Target, a bacterial bAvd-like domain-containing protein: MCAKVYPHQNFYAKSKQTAHDTPLFRATYKLYLAWYRHCQIIPKKDRFAIGQKTENLLLEIMTLVVAAYHTKDASRKREILFQINLKSESVKILFRLAKDVRAIEQQHYIDYESRLQEIGKMIGGWIRQTQSSSIG

Starting nanobody (VHH): QVQLVESGGGMVQPGGSLRLSCAASGFTFSKADMSWVRRAPGKGPEWVSDILSILSYTYYADSVKGRFTISRDNAKNTLYLQMNSLKPEDTALYYCVKEELSGFGLLRSWGQGTQVTVSS

The site was mostly helical. The target offered a basic patch (Arg26, Lys30, Arg115), which the nanobody met with Asp33 and Glu99. The binder's CDR2 lay against target Ala34, Arg37 and His38, and its CDR3 reached target Pro23 and Met122. Numbering is sequential along each chain and follows no antibody scheme. All structures and outcomes here were computed, not measured.

The first mutant combined Y59F with E99R and was a far poorer predicted binder than the start. Tyr59 in CDR2 had hydrogen-bonded to the backbone of target Leu33, while Glu99 in CDR3 formed salt bridges with target Arg26 and Lys30. One edit removed the hydroxyl and the other reversed the charge, so either could explain why no reliable pose emerged.

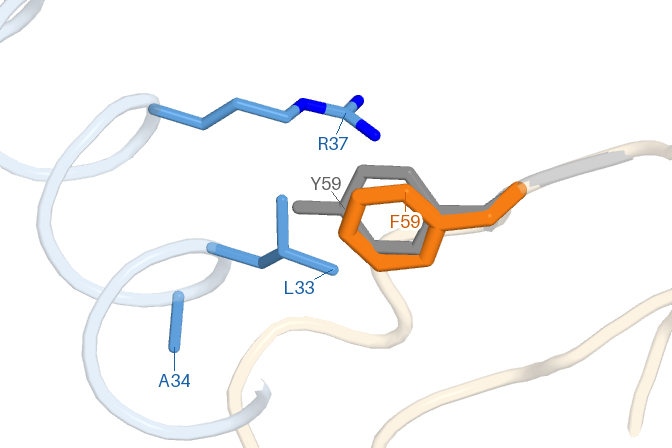
Y59F overlaid on the earlier pose near target Leu33 and Arg37, with the old side chain gray, the new one orange and target residues blue. Throughout, dashed lines are the polar contacts of just the one model drawn; some don't hold up in repeat predictions, and the text doesn't count them.

With G105S, the modelled interface deteriorated sharply. This CDR3 glycine had only grazed target Pro23 and Met122, so its contacts don't explain the loss of a credible pose.

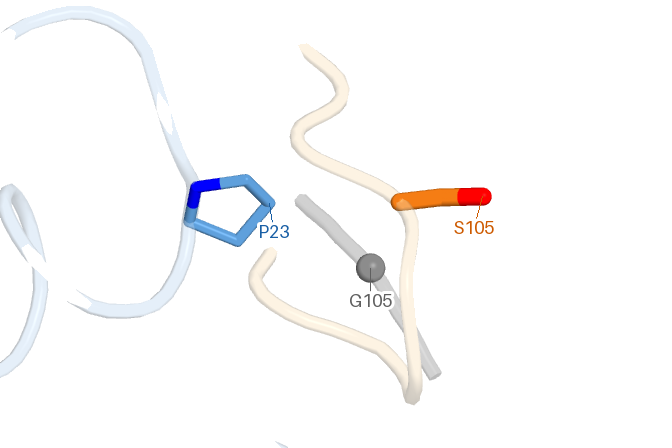
G105S beside target Pro23.

S102L and G103L together improved the modelled interface, and this mutant became the working design. In CDR3, position 102 stayed in marginal contact, while 103 traded a backbone hydrogen bond to target Glu118 for packing against target Lys121, whose long aliphatic stem can suit leucine. The pose shifted too: binder Ser35 and Val37 reached target Tyr12, binder Leu52 met target Lys30, and binder Ser53 lost its hydrogen bond to target Asp111. Neither edit can be credited alone.

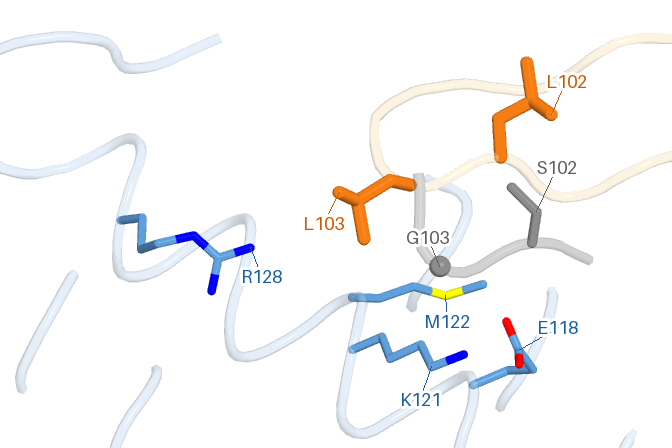
S102L and G103L with target Glu118, Lys121, Met122 and Arg128.

Y59W gave a much poorer predicted binder. Tryptophan still lay against target Leu33 and Arg37, but the hydrogen bond to the Leu33 backbone was gone. As the pose moved, binder Ser35 lost target Tyr12 and binder Tyr57 lost target His38. Tyrosine's size and hydroxyl probably both suited this spot.

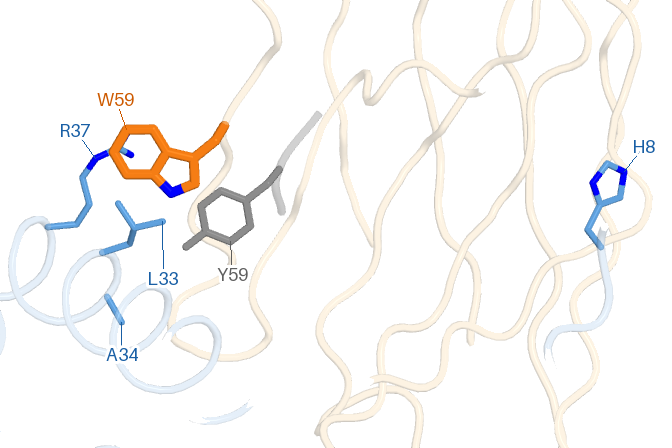
Y59W among target His8, Leu33, Ala34 and Arg37.

Pairing L55Y with L106E made the modelled interface deteriorate badly. Leu55 in CDR2 had rested on target His38 and His108, and Leu106 in CDR3 on target Asp21, Pro23 and Arg26. There was no dependable pose to inspect, but extra bulk at the histidines and an acid near the aspartate were both plausible causes.

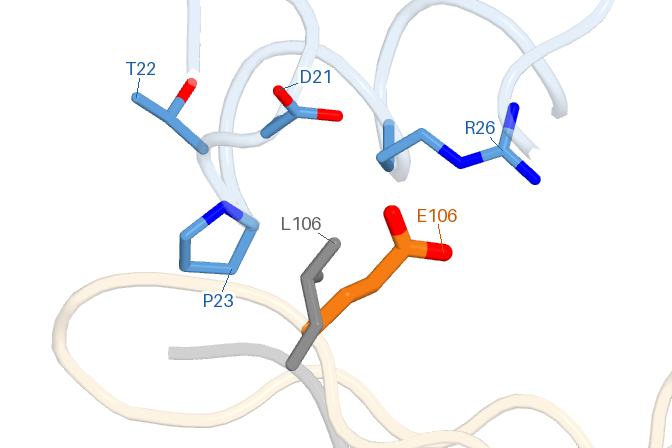
L106E superimposed on the earlier pose, with target Asp21, Thr22, Pro23 and Arg26.

The mutant carrying I54Q and R108F was a far poorer predicted binder and could not be placed with confidence. Ile54 in CDR2 had nestled among target Ala34, Asp111, Tyr112 and Arg115, where a polar amide may fit poorly. Arg108 in CDR3 had leaned on target Tyr12, so that edit could also have been responsible.

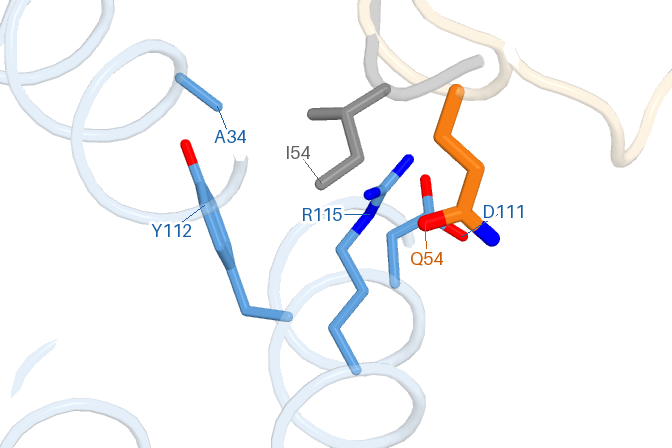
I54Q on the earlier pose, amid target Ala34, Asp111, Tyr112 and Arg115.

L55D with L106D caused a steep deterioration in the modelled interface, leaving no trustworthy pose. Aspartate is short and costly to bury, and probably could not replace leucine's packing against the target's histidines or its Pro23. At binder position 106 it may also have repelled target Asp21.

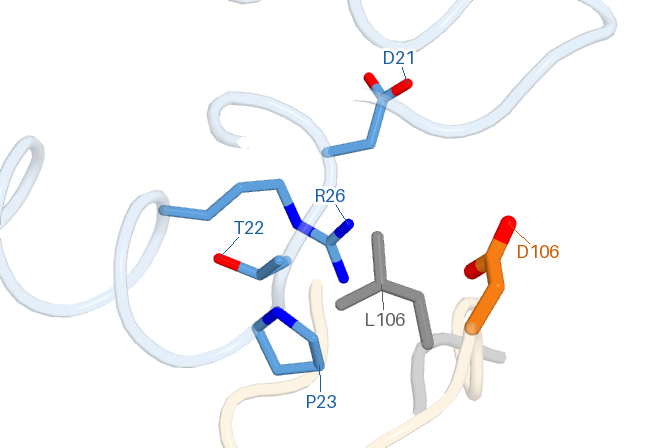
L106D next to target Asp21, Thr22, Pro23 and Arg26.

Y57L plus V97W made a poorer predicted binder. In CDR2, Leu57 kept the tyrosine's contacts with target Ala34 and Arg37 but no longer reached His38. Val97, at the base of CDR3, had touched target Tyr12, whereas tryptophan found no consistent partner. In the shifted pose, binder Trp110 gained target Phe11, but binder Ser35, Val37 and Pro45 all let go of target Tyr12.

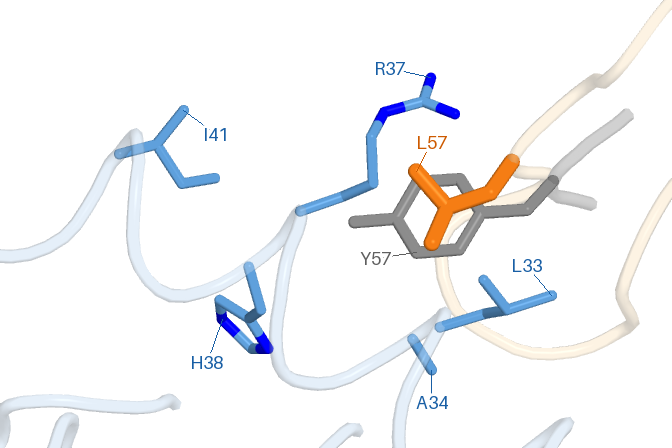
Y57L facing target Ala34, Arg37 and His38.

After L55T and E99Q, the modelled interface deteriorated severely and no convincing pose remained. Threonine offered less nonpolar surface to target His38 and His108. Glutamine kept glutamate's shape but lacked the charge for salt bridges with target Arg26 and Lys30.

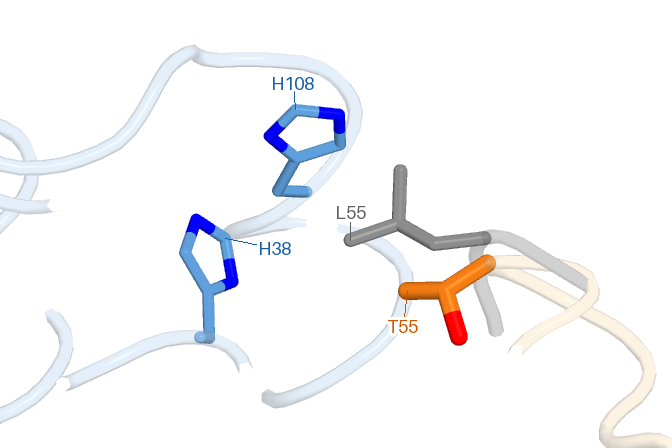
L55T overlaid on the earlier pose by target His38 and His108.

A much poorer predicted binder came from D33W with L102V. Asp33 in CDR1 had paired with target Lys30 and Arg115, while binder Leu102 only brushed target Pro23 and Met122. Swapping the acid for a bulky ring seems the likelier reason the complex could not be modelled reliably, though the edits were not separated.

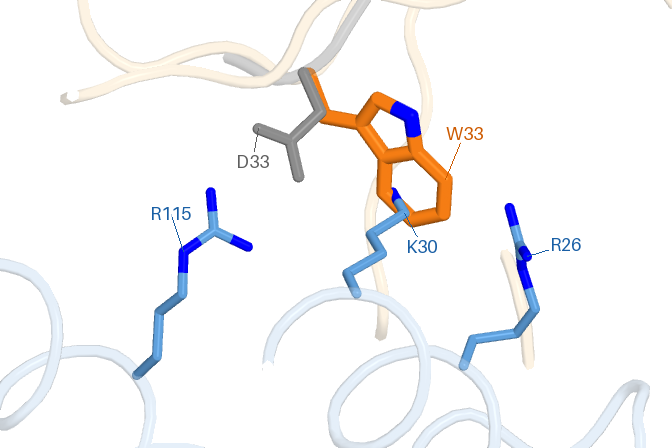
D33W placed on the earlier pose near target Arg26, Lys30 and Arg115.

R108A alone made the modelled interface deteriorate drastically, with no clear pose. Binder Arg108 sat close to target Arg26, so removing a like charge might have looked helpful. However, it also packed against target Tyr12, and that contact, or a role in shaping CDR3, presumably outweighed the repulsion.

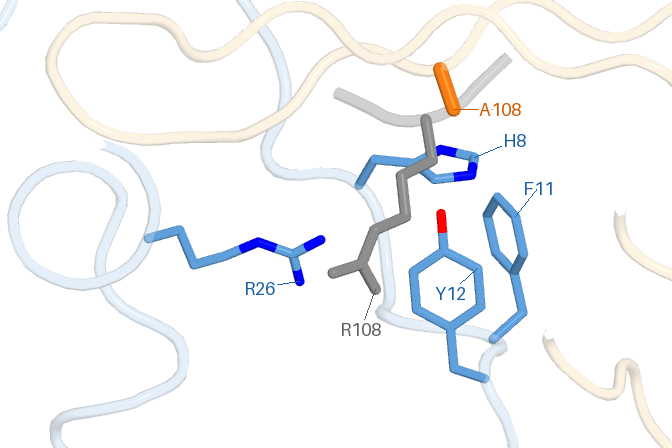
R108A with target His8, Phe11, Tyr12 and Arg26.

On its own, L55T produced a far poorer predicted binder, so this edit needed no help from E99Q to undo the pose. Leucine's reach and nonpolar tip appeared to suit target His38 and His108, consistent with the tyrosine and aspartate mutants at the same position.

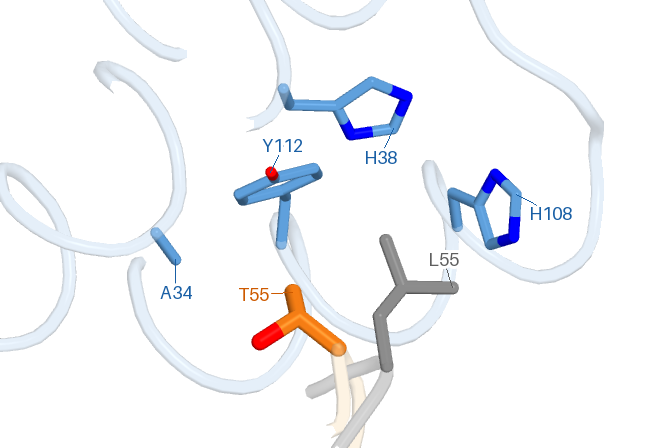
L55T on the earlier pose, with target Ala34, His38, His108 and Tyr112.

The modelled interface improved with L106I, which joined the working design. Isoleucine retained leucine's contacts with target Asp21, Pro23 and Arg26 and added Thr22. Moving the branch point probably gave a closer fit while preserving the nonpolar character that both acidic replacements had lacked.

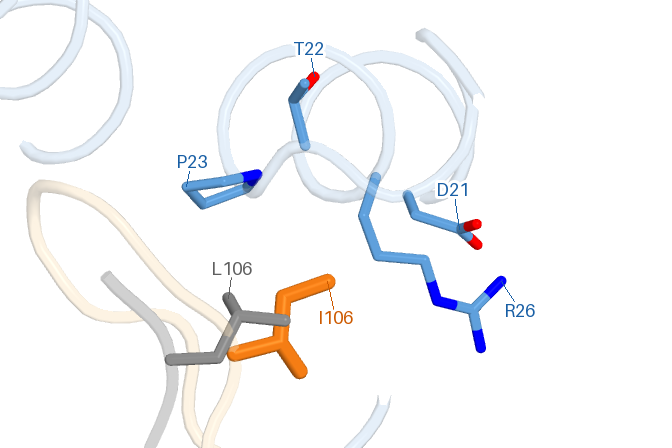
L106I against target Asp21, Thr22, Pro23 and Arg26.

E99W yielded a much poorer predicted binder, without a dependable pose. Binder Glu99 had lain along target Arg26 and formed salt bridges to it and Lys30. An indole supplies bulk without charge, and since every mutant lacking this glutamate fared badly, the acid was probably important.

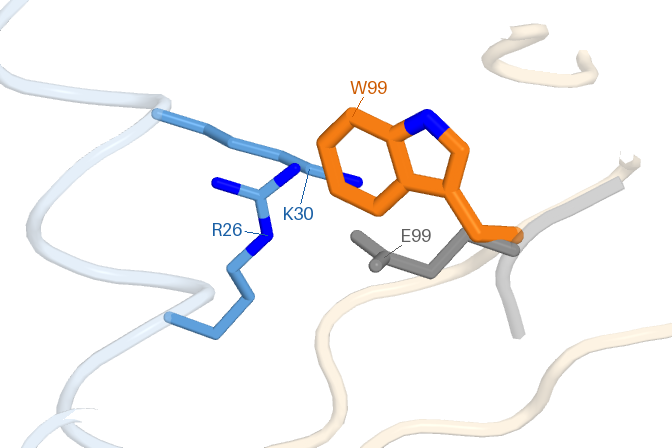
E99W superimposed on the earlier pose beside target Arg26 and Lys30.

F104L with G105E left the modelled interface about level, and neither was kept. In CDR3, Leu104 held the phenylalanine's contact with target Gln129 but lost Gly125, and Glu105 skimmed target Pro23 as glycine had. Elsewhere, binder Tyr57 gained a hydrogen bond to the backbone of target His38, perhaps offsetting the lost packing.

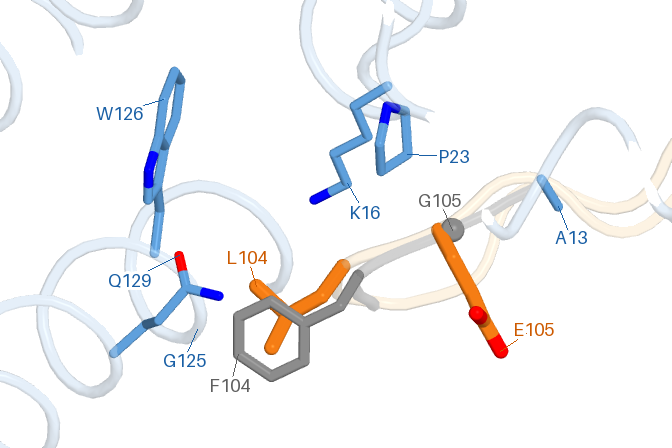
F104L and G105E near target Pro23, Gly125, Trp126 and Gln129.

Under D50N and L101F, the modelled interface deteriorated greatly and the pose became uncertain. Asp50 in CDR2 had formed a salt bridge with target Arg26, and Leu101 in CDR3 had fitted against target Arg26, Ala27 and Met122. Lost charge, crowding by the ring, or both could account for it.

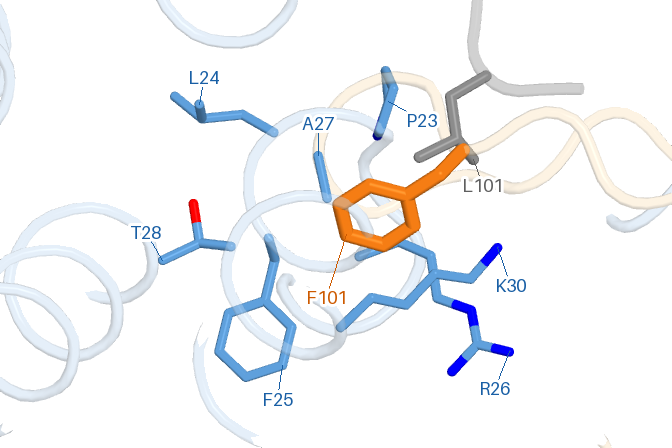
L101F on the earlier pose, near target Pro23, Arg26, Ala27 and Lys30.

T58E with G105F gave a better predicted binder, and both entered the working design. Position 58 in CDR2 kept its backbone hydrogen bond to target Arg37, and binder position 105 still only grazed target Pro23. An acid near that arginine may have helped electrostatically, but the contacts don't explain the gain.

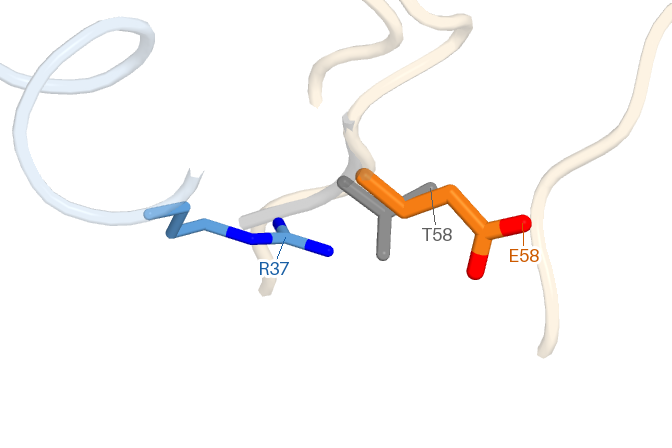
T58E alongside target Arg37.

L107D made an essentially equivalent predicted binder and was not carried forward. Neither side chain at this CDR3 position had a lasting contact with the target, which may be why a charge was tolerated. Binder Asp33 gained packing against target Lys30, while binder Trp47 lost its contact with target Tyr12.

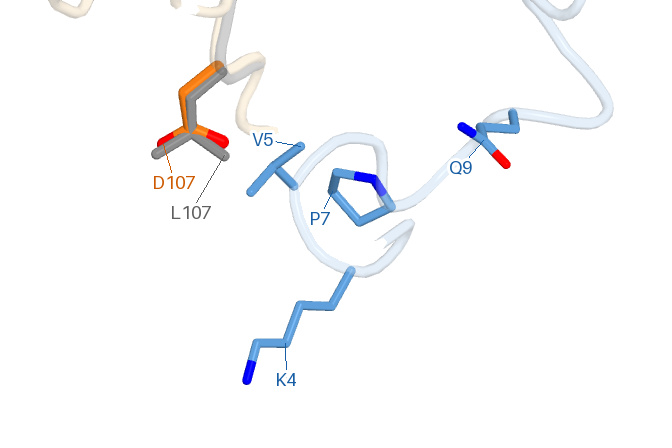
L107D with target Lys4, Val5, Pro7 and Gln9.

The best design overall carried T58E, S102L, G103L, G105F and L106I. It was a far better predicted binder than the start, with a confidently modelled interface.

Its sequence: QVQLVESGGGMVQPGGSLRLSCAASGFTFSKADMSWVRRAPGKGPEWVSDILSILSYEYYADSVKGRFTISRDNAKNTLYLQMNSLKPEDTALYYCVKEELLLFFILRSWGQGTQVTVSS

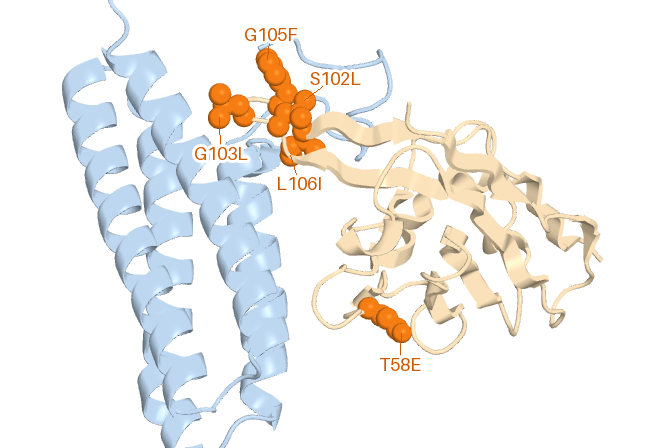
The final complex, with the target pale blue, the binder pale orange and side chains that differ from the start as orange spheres.

For this target, the predictions favor acids at binder positions 33, 50 and 99, facing target Arg26, Lys30 and Arg115. In CDR2 they favor aliphatic side chains at 54 and 55 and tyrosines at 57 and 59, with single edits supporting Leu55 and Tyr59 most directly. In CDR3 they favor leucines at 101 and 103, isoleucine at 106, and Arg108, which joins framework Val37 and Trp47 around target Tyr12.

Binder position 107 looks tolerant, while 105 is hard to anticipate: serine fared badly, yet glutamate and phenylalanine were accepted in later double mutants. The models argue against removing the acids at the basic patch, putting polar groups at the aliphatic packing positions, enlarging side chains that already fit, or deleting an apparent charge clash without checking what else that residue touches.